# Fitting a nanobody to a DUF6630 protein

The surface this nanobody covers is strongly acidic. Aspartates and glutamates line its helices and loops, alongside nonpolar side chains from helices and strands. It belongs to the target, a DUF6630 domain-containing protein from Micrococcales.

Target sequence: MTTSSERTDRTDDWERLCSLLEPDPEVWRSVQRTLDASSLDTDPWAALLDALDESGAIACLDTGDTGDLLVDAVTALPRIARAELATGRDVDLRAVVDVDDLTAAIAAARDVLAAVGLDLLALDEGDGDEECLPLVAVARDDVAEITALVGSLGRRLLPLA

Starting nanobody: EVQLQASGGGLVQAGGSLRLSCAASGRTISTGFMAWFRQAPGKEREFVTAIRLLSGSTSYTDSVKGRFTISRDNAKNTVYLEMNSLKPEDTAVYYCATHKGAFDRYVGLESKYKYWGQGTQVTVSS

Structure prediction before any mutation:
Amino acid sequence: MTTSSERTDRTDDWERLCSLLEPDPEVWRSVQRTLDASSLDTDPWAALLDALDESGAIACLDTGDTGDLLVDAVTALPRIARAELATGRDVDLRAVVDVDDLTAAIAAARDVLAAVGLDLLALDEGDGDEECLPLVAVARDDVAEITALVGSLGRRLLPLA
Amino acid sequence: EVQLQASGGGLVQAGGSLRLSCAASGRTISTGFMAWFRQAPGKEREFVTAIRLLSGSTSYTDSVKGRFTISRDNAKNTVYLEMNSLKPEDTAVYYCATHKGAFDRYVGLESKYKYWGQGTQVTVSS
């Protein structure tokens, strides 16, 4: 079905973005169930962030949080656990624990993650209430594609450091 | 905008049951949380329970687990709180609230909820 598929090209882009952020297919299925069940135009970005959060794929930090809270949240992310399983080695964020400034703690965590092929990105909720800084762990090789997809979908990533 | 109407409160003896309703009007809410908070006389408002609107996942403060059940009826844009085995310490004004972008970390923080109902009084006599 080509003409209807062209109007759903954004759906394919949302699915690709979702899989780059979290490859567990249940996350996309959860998003898709939400979009299919609503007769209103539920914002796919909001549905995606909500599904990622429920799956544990978001580390949500306040500006007053410190390195110990950042490390606790990041080490709980599924992508970190998968990287540790794949390499047989822990991702060692202990040096970040004592960094009091959140911006500096995130930069330090990103340096550690880079050594194992990972990065952190901040997703922008877009509603202006600034509830938290929602961090997601991704493959470094995917950052350019994620950034391009987010931009083409009319959304943005929050700058880090 | 979203407007919330809480109802169903009343006077009940300890061990009794009540069912609260929170009807949302205005814009349909499909993401985030709907939650119940309560405020006892002379105390700060505290989190009771919430339901994630997308998945139906629920969370409860420890003191009500096993006694309270939150549920939703999406067709009626309404959330319910079934309260069983009520105790005098459950006496409070119960408020429903909603937060479009709530993350699990903040589900219990009242400052993250943007829209609030007026509240409904629950009184549990000993």
């Amino acid at each position: 079905m080509t003409t209807s598929s062209e109007r759903t090209d954004r759906t394919d882009d949302w699915e690709r973005l979702c899989s780059l952020l979290e490859p567990d297919p249940e996350v996309w299925r959860s998003v898709q169930r939400t979009l299919d069940a609503s007769s209103l135009d539920t914002d796919p970005w909001a549905a995606l962030l909500d599904a990622l959060d429920e799956s544990g794929a978001i580390a949500c930090l306040d500006t007053g949080d410190t390195g110990d809270l950042l490390v606790d949240a990041v080490t709980a992310l599924p992508r970190i656990a998968r990287a540790e399983l794949a390499t047989g080695r822990d991702v060692d964020l202990r040096a970040v624990v004592d960094v009091d400034d959140l911006t500096a703690a995130i930069a330090a965590a990103r340096d550690v993650l880079a050594a194992v092929g990972l990065d952190l990105l901040a997703l922008d909720e877009g509603d202006g209430d600034e509830e938290c800084l929602p961090l997601v762990a991704v493959a470094r090789d995917d950052v350019a594609e994620i950034t391009a997809l987010v931009g083409s979908l009319g959304r943005r990533l929050l700058p880090l450091a | 905008e979203v407007q919330l109407q809480a109802s169903g409160g009343g006077l009940v003896q300890a061990g009794g049951s009540l069912r609260l309703s929170c009807a949302a009007s205005g814009r349909t809410i499909s993401t985030g949380f709907m939650a119940w908070f309560r405020q006892a006389p002379g105390k700060e408002r505290e989190f009771v329970t919430a339901i994630r609107l997308l998945s139906g996942s629920t969370s409860y403060t420890d003191s009500v687990k096993g006694r309270f059940t939150i549920s939703r009826d999406n067709a009626k844009n309404t959330v319910y709180l079934e309260m069983n085995s009520l105790k005098p310490e459950d006496t409070a004004v119960y408020y429903c609230a909603t937060h479009k972008g709530a993350f699990d970390r903040y589900v219990g923080l009242e400052s993250k909820y943007k829209y609030w109902g007026q509240g409904t009084q629950v009184t549990v006599s000993s």

The nanobody meets this surface mainly through its CDR2 and CDR3 loops. Numbering is sequential along each chain, with no antibody scheme applied. Every structure and outcome here comes from a computed model of the interface, not from measurement. Each step compares one mutation with the running best.

## Step 1: A102V

Problem: Is A102V, in CDR3, predicted to improve on the starting nanobody?

Solution: Yes, it is a predicted improvement and becomes the running best. Alanine only grazes target D50 and D53. Valine rests against target L49 and D50, and its backbone hydrogen-bonds to target E125. The added nonpolar bulk probably fills this spot better, outweighing losses elsewhere that include the salt bridges of binder K112 and K114.

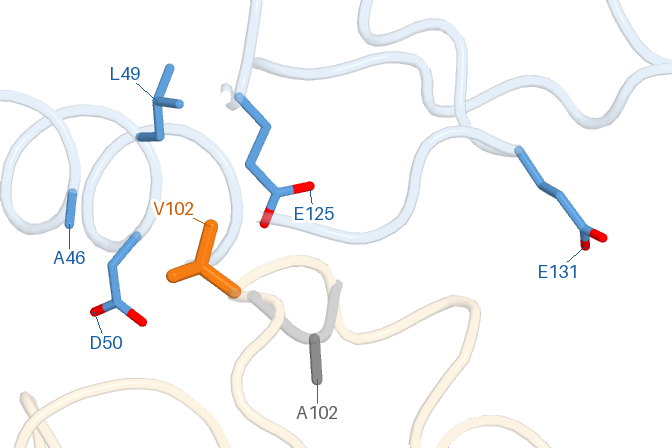
A102V near target L49, D50 and E125, with the old side chain gray, the new one orange and target residues blue. Only one of the repeated predictions is pictured each time, with dashes for its possible hydrogen bonds; the text counts only contacts that most of the models share.

## Step 2: K112R

Problem: What does K112R, in CDR3, do to predicted affinity?

Solution: It leaves predicted affinity about unchanged, so lysine stays. Lysine brushes target D129 and E131, while arginine finds no lasting partner. Both are positive, and exchanging them at the edge of the interface appears to matter little.

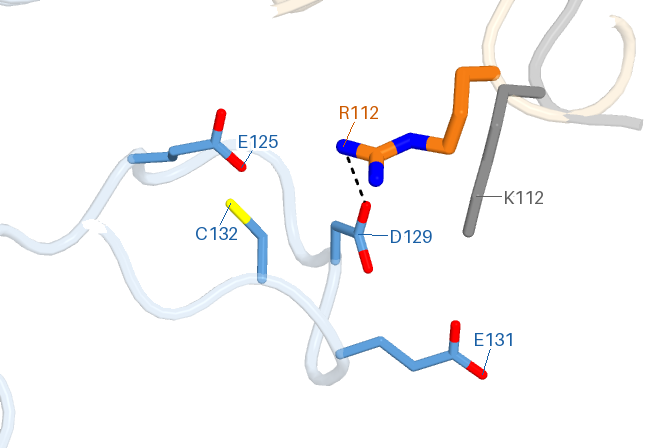
K112R with target E125, D129, E131 and C132.

## Step 3: V102T

Problem: Does V102T reduce modelled affinity for the target?

Solution: Yes, modelled affinity decreases, and valine is kept. Threonine hydrogen-bonds to target E125 but gives up the packing against target L49 and D50. It resembles valine in shape, with a hydroxyl replacing a methyl group, which suggests that nonpolar character matters here.

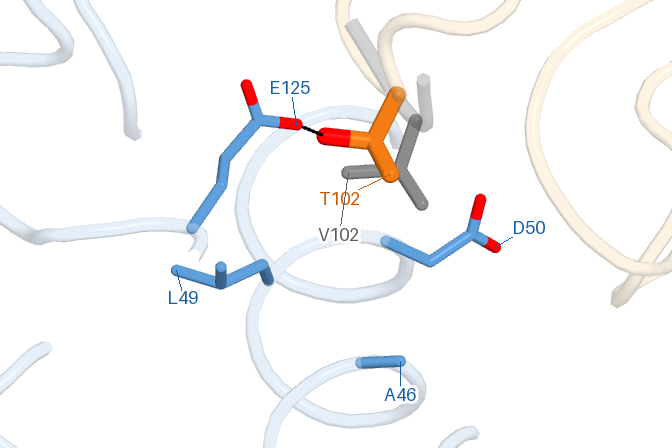
V102T beside target A46, L49, D50 and E125.

## Step 4: S55G

Problem: What is the net effect of S55G, in CDR2, on computed binding?

Solution: Computed binding suffers a large net loss, so serine stays. Serine hydrogen-bonds to target E54, whereas glycine hardly reaches it. Binder S57 now leans on that glutamate without making up the difference. The missing hydroxyl is a likely cause, and glycine may also loosen the loop.

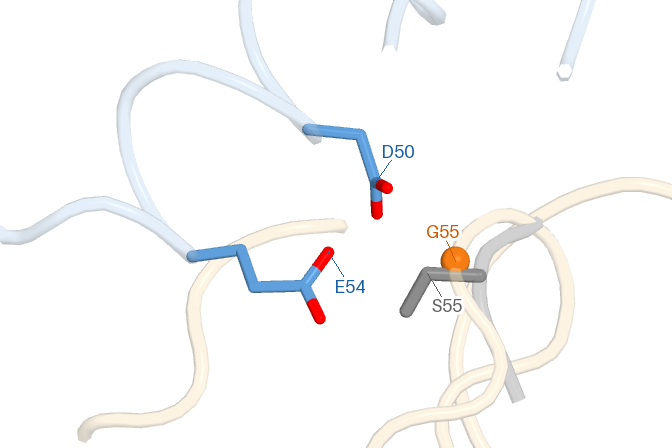
S55G next to target D50 and E54.

## Step 5: L54Y

Problem: Could L54Y, in CDR2, cost the binder some of its predicted grip?

Solution: Yes, the predicted grip loosens sharply, and leucine remains. Leucine lies against target T34 and D50. The tyrosine variant cannot be placed reliably on the target, so its contacts are unknown. The larger ring may not fit against this helical surface.

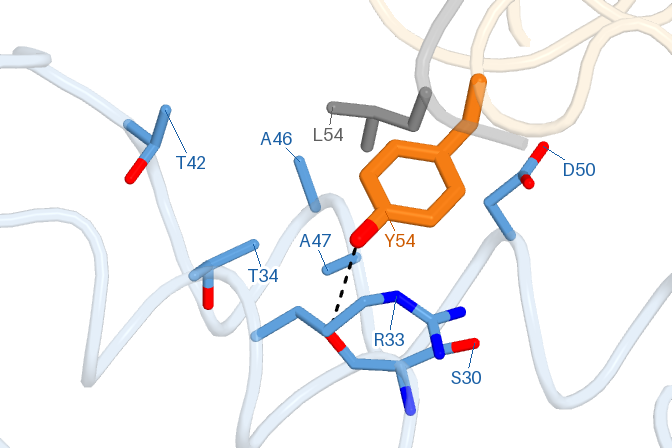
L54Y among target residues including T34, A46, A47 and D50.

## Step 6: S55R

Problem: Can the S55R variant be expected to out-bind the running best?

Solution: No, it is predicted to fall far short and is dropped. Arginine could in principle pair with target E54, serine's hydrogen-bond partner, but no dependable arrangement of the complex emerges. Together with the glycine result, this suggests a need for a short hydrogen-bonding side chain.

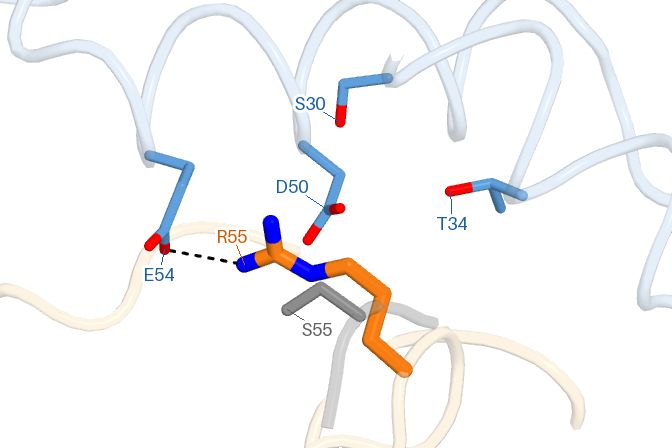
S55R with target S30, T34, D50 and E54.

## Step 7: H99K

Problem: Is H99K, in CDR3, predicted to improve on the running best?

Solution: Yes, it is a predicted improvement and is carried forward with A102V. Neither histidine nor lysine holds a steady target contact here, so direct contacts do not explain the gain. Added positive charge may suit the acidic surface. Elsewhere, binder D104 no longer sits close to the like charge of target D53.

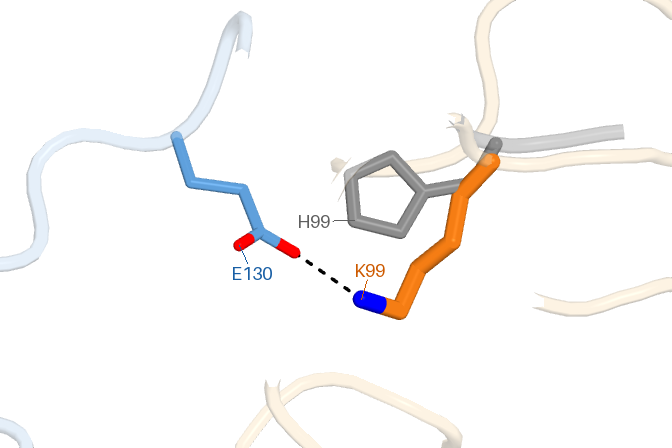
H99K shown with target E130.

## Step 8: K112R

Problem: With binder K99 in place, what does K112R do to predicted affinity?

Solution: Predicted affinity again stays about level, and lysine is retained. Where lysine skims target E130 and E131, arginine forms salt bridges with both. Meanwhile, binder L54 loses its packing against target A47, as does binder R105 against target C60. These changes may offset each other.

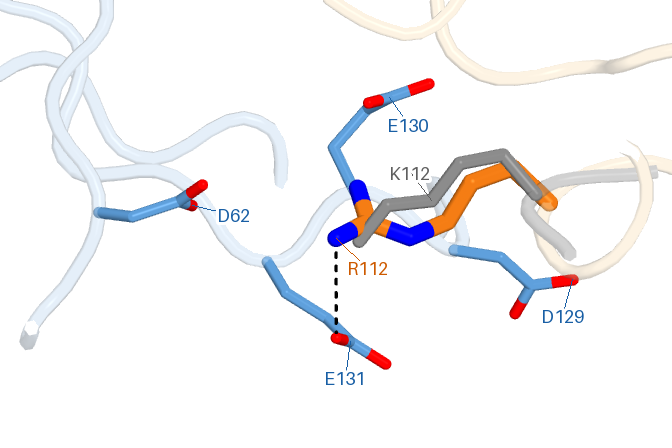
K112R near target D62, D129, E130 and E131.

## Step 9: V102F

Problem: Does V102F lower the binder's modelled affinity?

Solution: Yes, modelled affinity drops steeply, so valine stays. Phenylalanine still touches target L49 and D50 and spreads onto A46 and E125, but the backbone hydrogen bond to E125 disappears. The ring may push the loop out of position. Alanine, threonine and phenylalanine all trail valine, pointing to a site for a medium-sized nonpolar group.

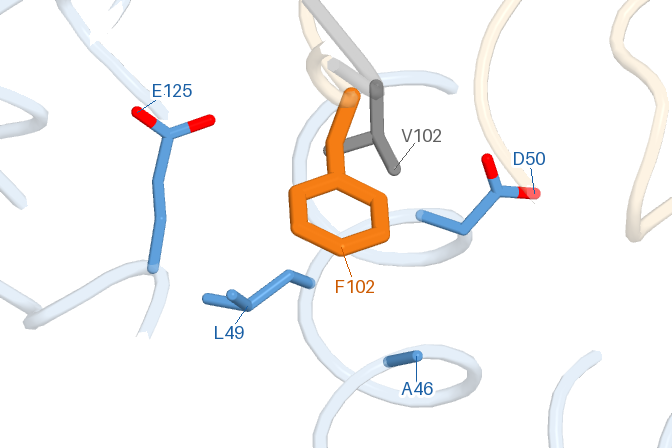
V102F alongside target A46, L49, D50 and E125.

## Step 10: E110P

Problem: What is the net effect on computed binding when the running best takes E110P, in CDR3?

Solution: There is essentially no computed effect, and the mutation is not kept. Neither glutamate nor proline engages the target steadily. Removing a negative charge here brings no evident benefit, even against so acidic a partner.

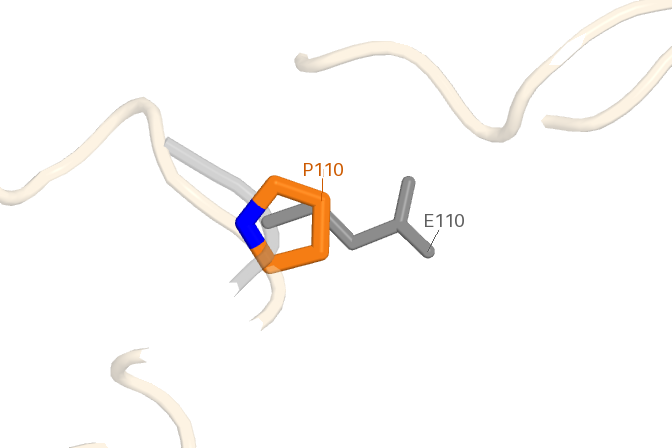
E110P, with no target residue close enough to be drawn.

## Step 11: F103S

Problem: Could F103S, in CDR3, weaken the predicted grip on the target?

Solution: Yes, the predicted grip is far weaker, and phenylalanine remains. Its ring nestles among target D53, I58, C60, E125, C132 and P134. Serine touches C60 and hydrogen-bonds to D53 but leaves the rest, and binder Y106 loses its hydrogen bond to target D62. A small polar group apparently cannot replace such broad packing.

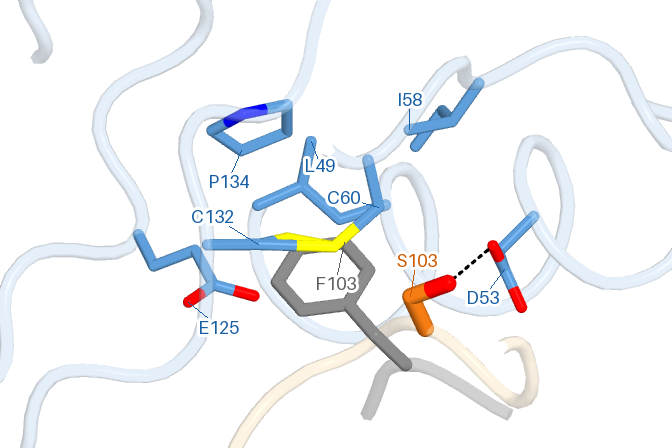
F103S amid target residues including D53, I58, C60, C132 and P134.

## Step 12: G101S

Problem: Can the G101S variant, altered in CDR3, out-bind the running best in the model?

Solution: Yes, it is predicted to, and G101S joins A102V and H99K. Glycine makes only glancing contact with target E125. Serine hydrogen-bonds to target E125 and E131 and also rests against the latter. A hydroxyl suits these carboxylates and probably explains the gain. Binder F103 also reaches target L49, although binder Y106 loses packing against target C60 and C132.

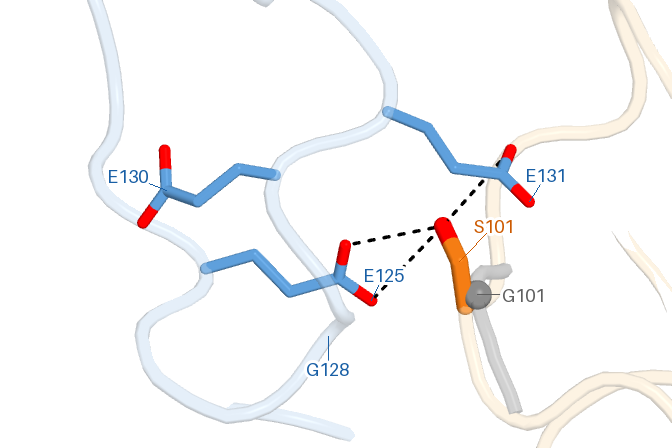
G101S with target E125, G128, E130 and E131.

## Step 13: S55K

Problem: Is S55K predicted to be an improvement on the running best?

Solution: No, it is a large predicted setback, so serine stays. Lysine trades serine's hydrogen bond to target E54 for a salt bridge and also hydrogen-bonds to target S30. However, hydrogen bonds vanish between binder R52 and the target D50 backbone, and between binder S101 and target E131. As with arginine, a long side chain may disturb the fit despite its complementary charge.

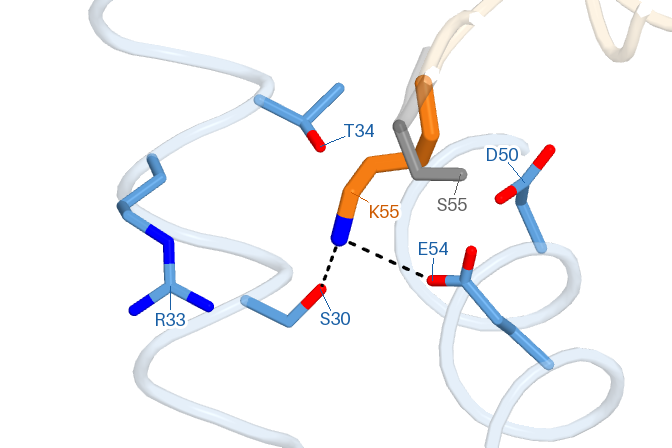
S55K near target S30, R33, T34, D50 and E54.

## Step 14: D104G

Problem: What does D104G, in CDR3, do to expected affinity?

Solution: Expected affinity is much the same, and aspartate is kept. Glycine preserves the backbone hydrogen bond to target D53 while removing a negative charge beside it. Target D62 gains a salt bridge with binder K112 but loses its hydrogen bond with binder Y106. Any relief of repulsion seems small or offset.

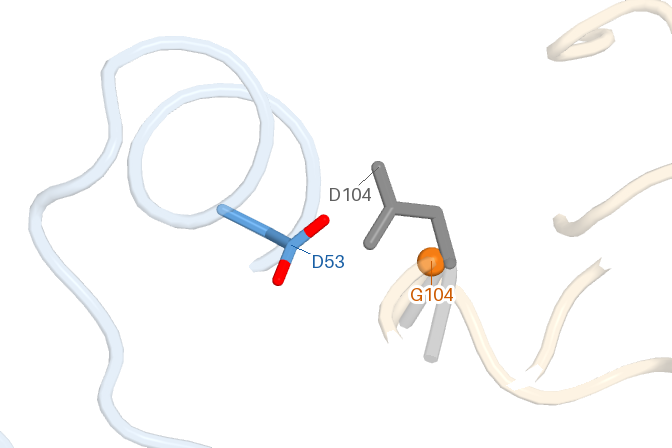
D104G beside target D53.

## Step 15: R52E

Problem: Does R52E, in CDR2, reduce modelled affinity?

Solution: Yes, modelled affinity decreases greatly, so arginine stays. Arginine forms salt bridges with target D50 and D53, hydrogen-bonds to the D50 backbone and lies along D50 and E54. Glutamate loses these contacts and puts a negative charge near D50 and E54. Binder S57 also loses its hydrogen bond to target E54. Turning attraction into repulsion is the likely cause.

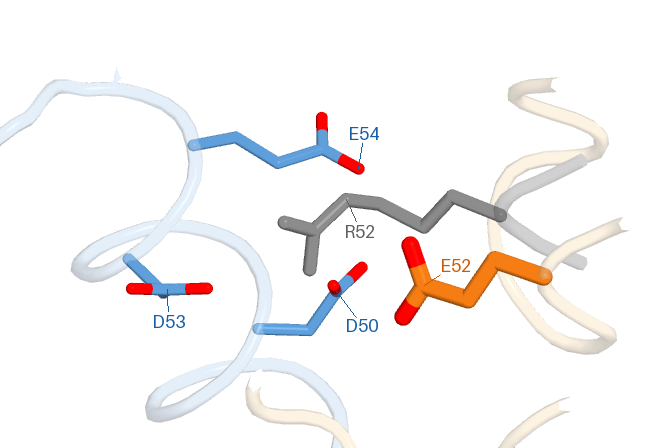
R52E with target D50, D53 and E54.

## Step 16: R105K

Problem: What net effect does R105K, in CDR3, have on computed binding?

Solution: Computed binding is roughly unchanged, and the running best stands. Like arginine, lysine touches target C60, hydrogen-bonds to its backbone and forms a salt bridge with target D65. Either long, positive side chain appears able to do this job.

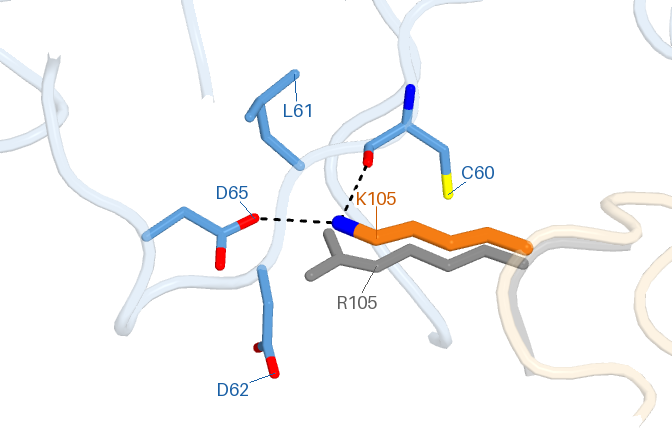
R105K next to target C60, L61, D62 and D65.

## The resulting design

The best design overall carries H99K, G101S and A102V. It is predicted to bind far better than the start, and its interface is modelled with confidence. In this complex, binder K99 forms a salt bridge with target E131, a contact absent when the lysine first appears.

Final sequence: EVQLQASGGGLVQAGGSLRLSCAASGRTISTGFMAWFRQAPGKEREFVTAIRLLSGSTSYTDSVKGRFTISRDNAKNTVYLEMNSLKPEDTAVYYCATKKSVFDRYVGLESKYKYWGQGTQVTVSS

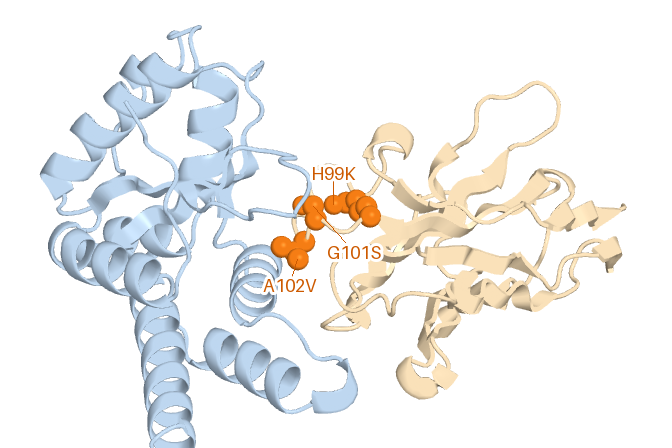
The whole final complex, with the target pale blue, the binder pale orange and the side chains changed by H99K, G101S and A102V as orange spheres.

## What this target wants from a binder

In CDR2, the predictions favor arginine at binder position 52, facing target D50 and D53, leucine at 54, and serine at 55, which joins binder S57 in hydrogen-bonding to target E54.

In CDR3, they favor lysine at binder position 99, a small hydroxyl at 101 for target E125 and E131, and valine at 102 against target L49 and D50. Phenylalanine at 103 covers the patch around target I58, C60 and P134, and either arginine or lysine at 105 pairs with target D65. The mutations tried at binder positions 104, 110 and 112 make little difference.

The predictions argue against an acid at binder position 52, tyrosine at 54, glycine or a long basic side chain at 55, a polar or bulky group at 102, and a small polar replacement for the ring at 103. Even on this acidic surface, they favor positive charge only where the side chain also appears to fit.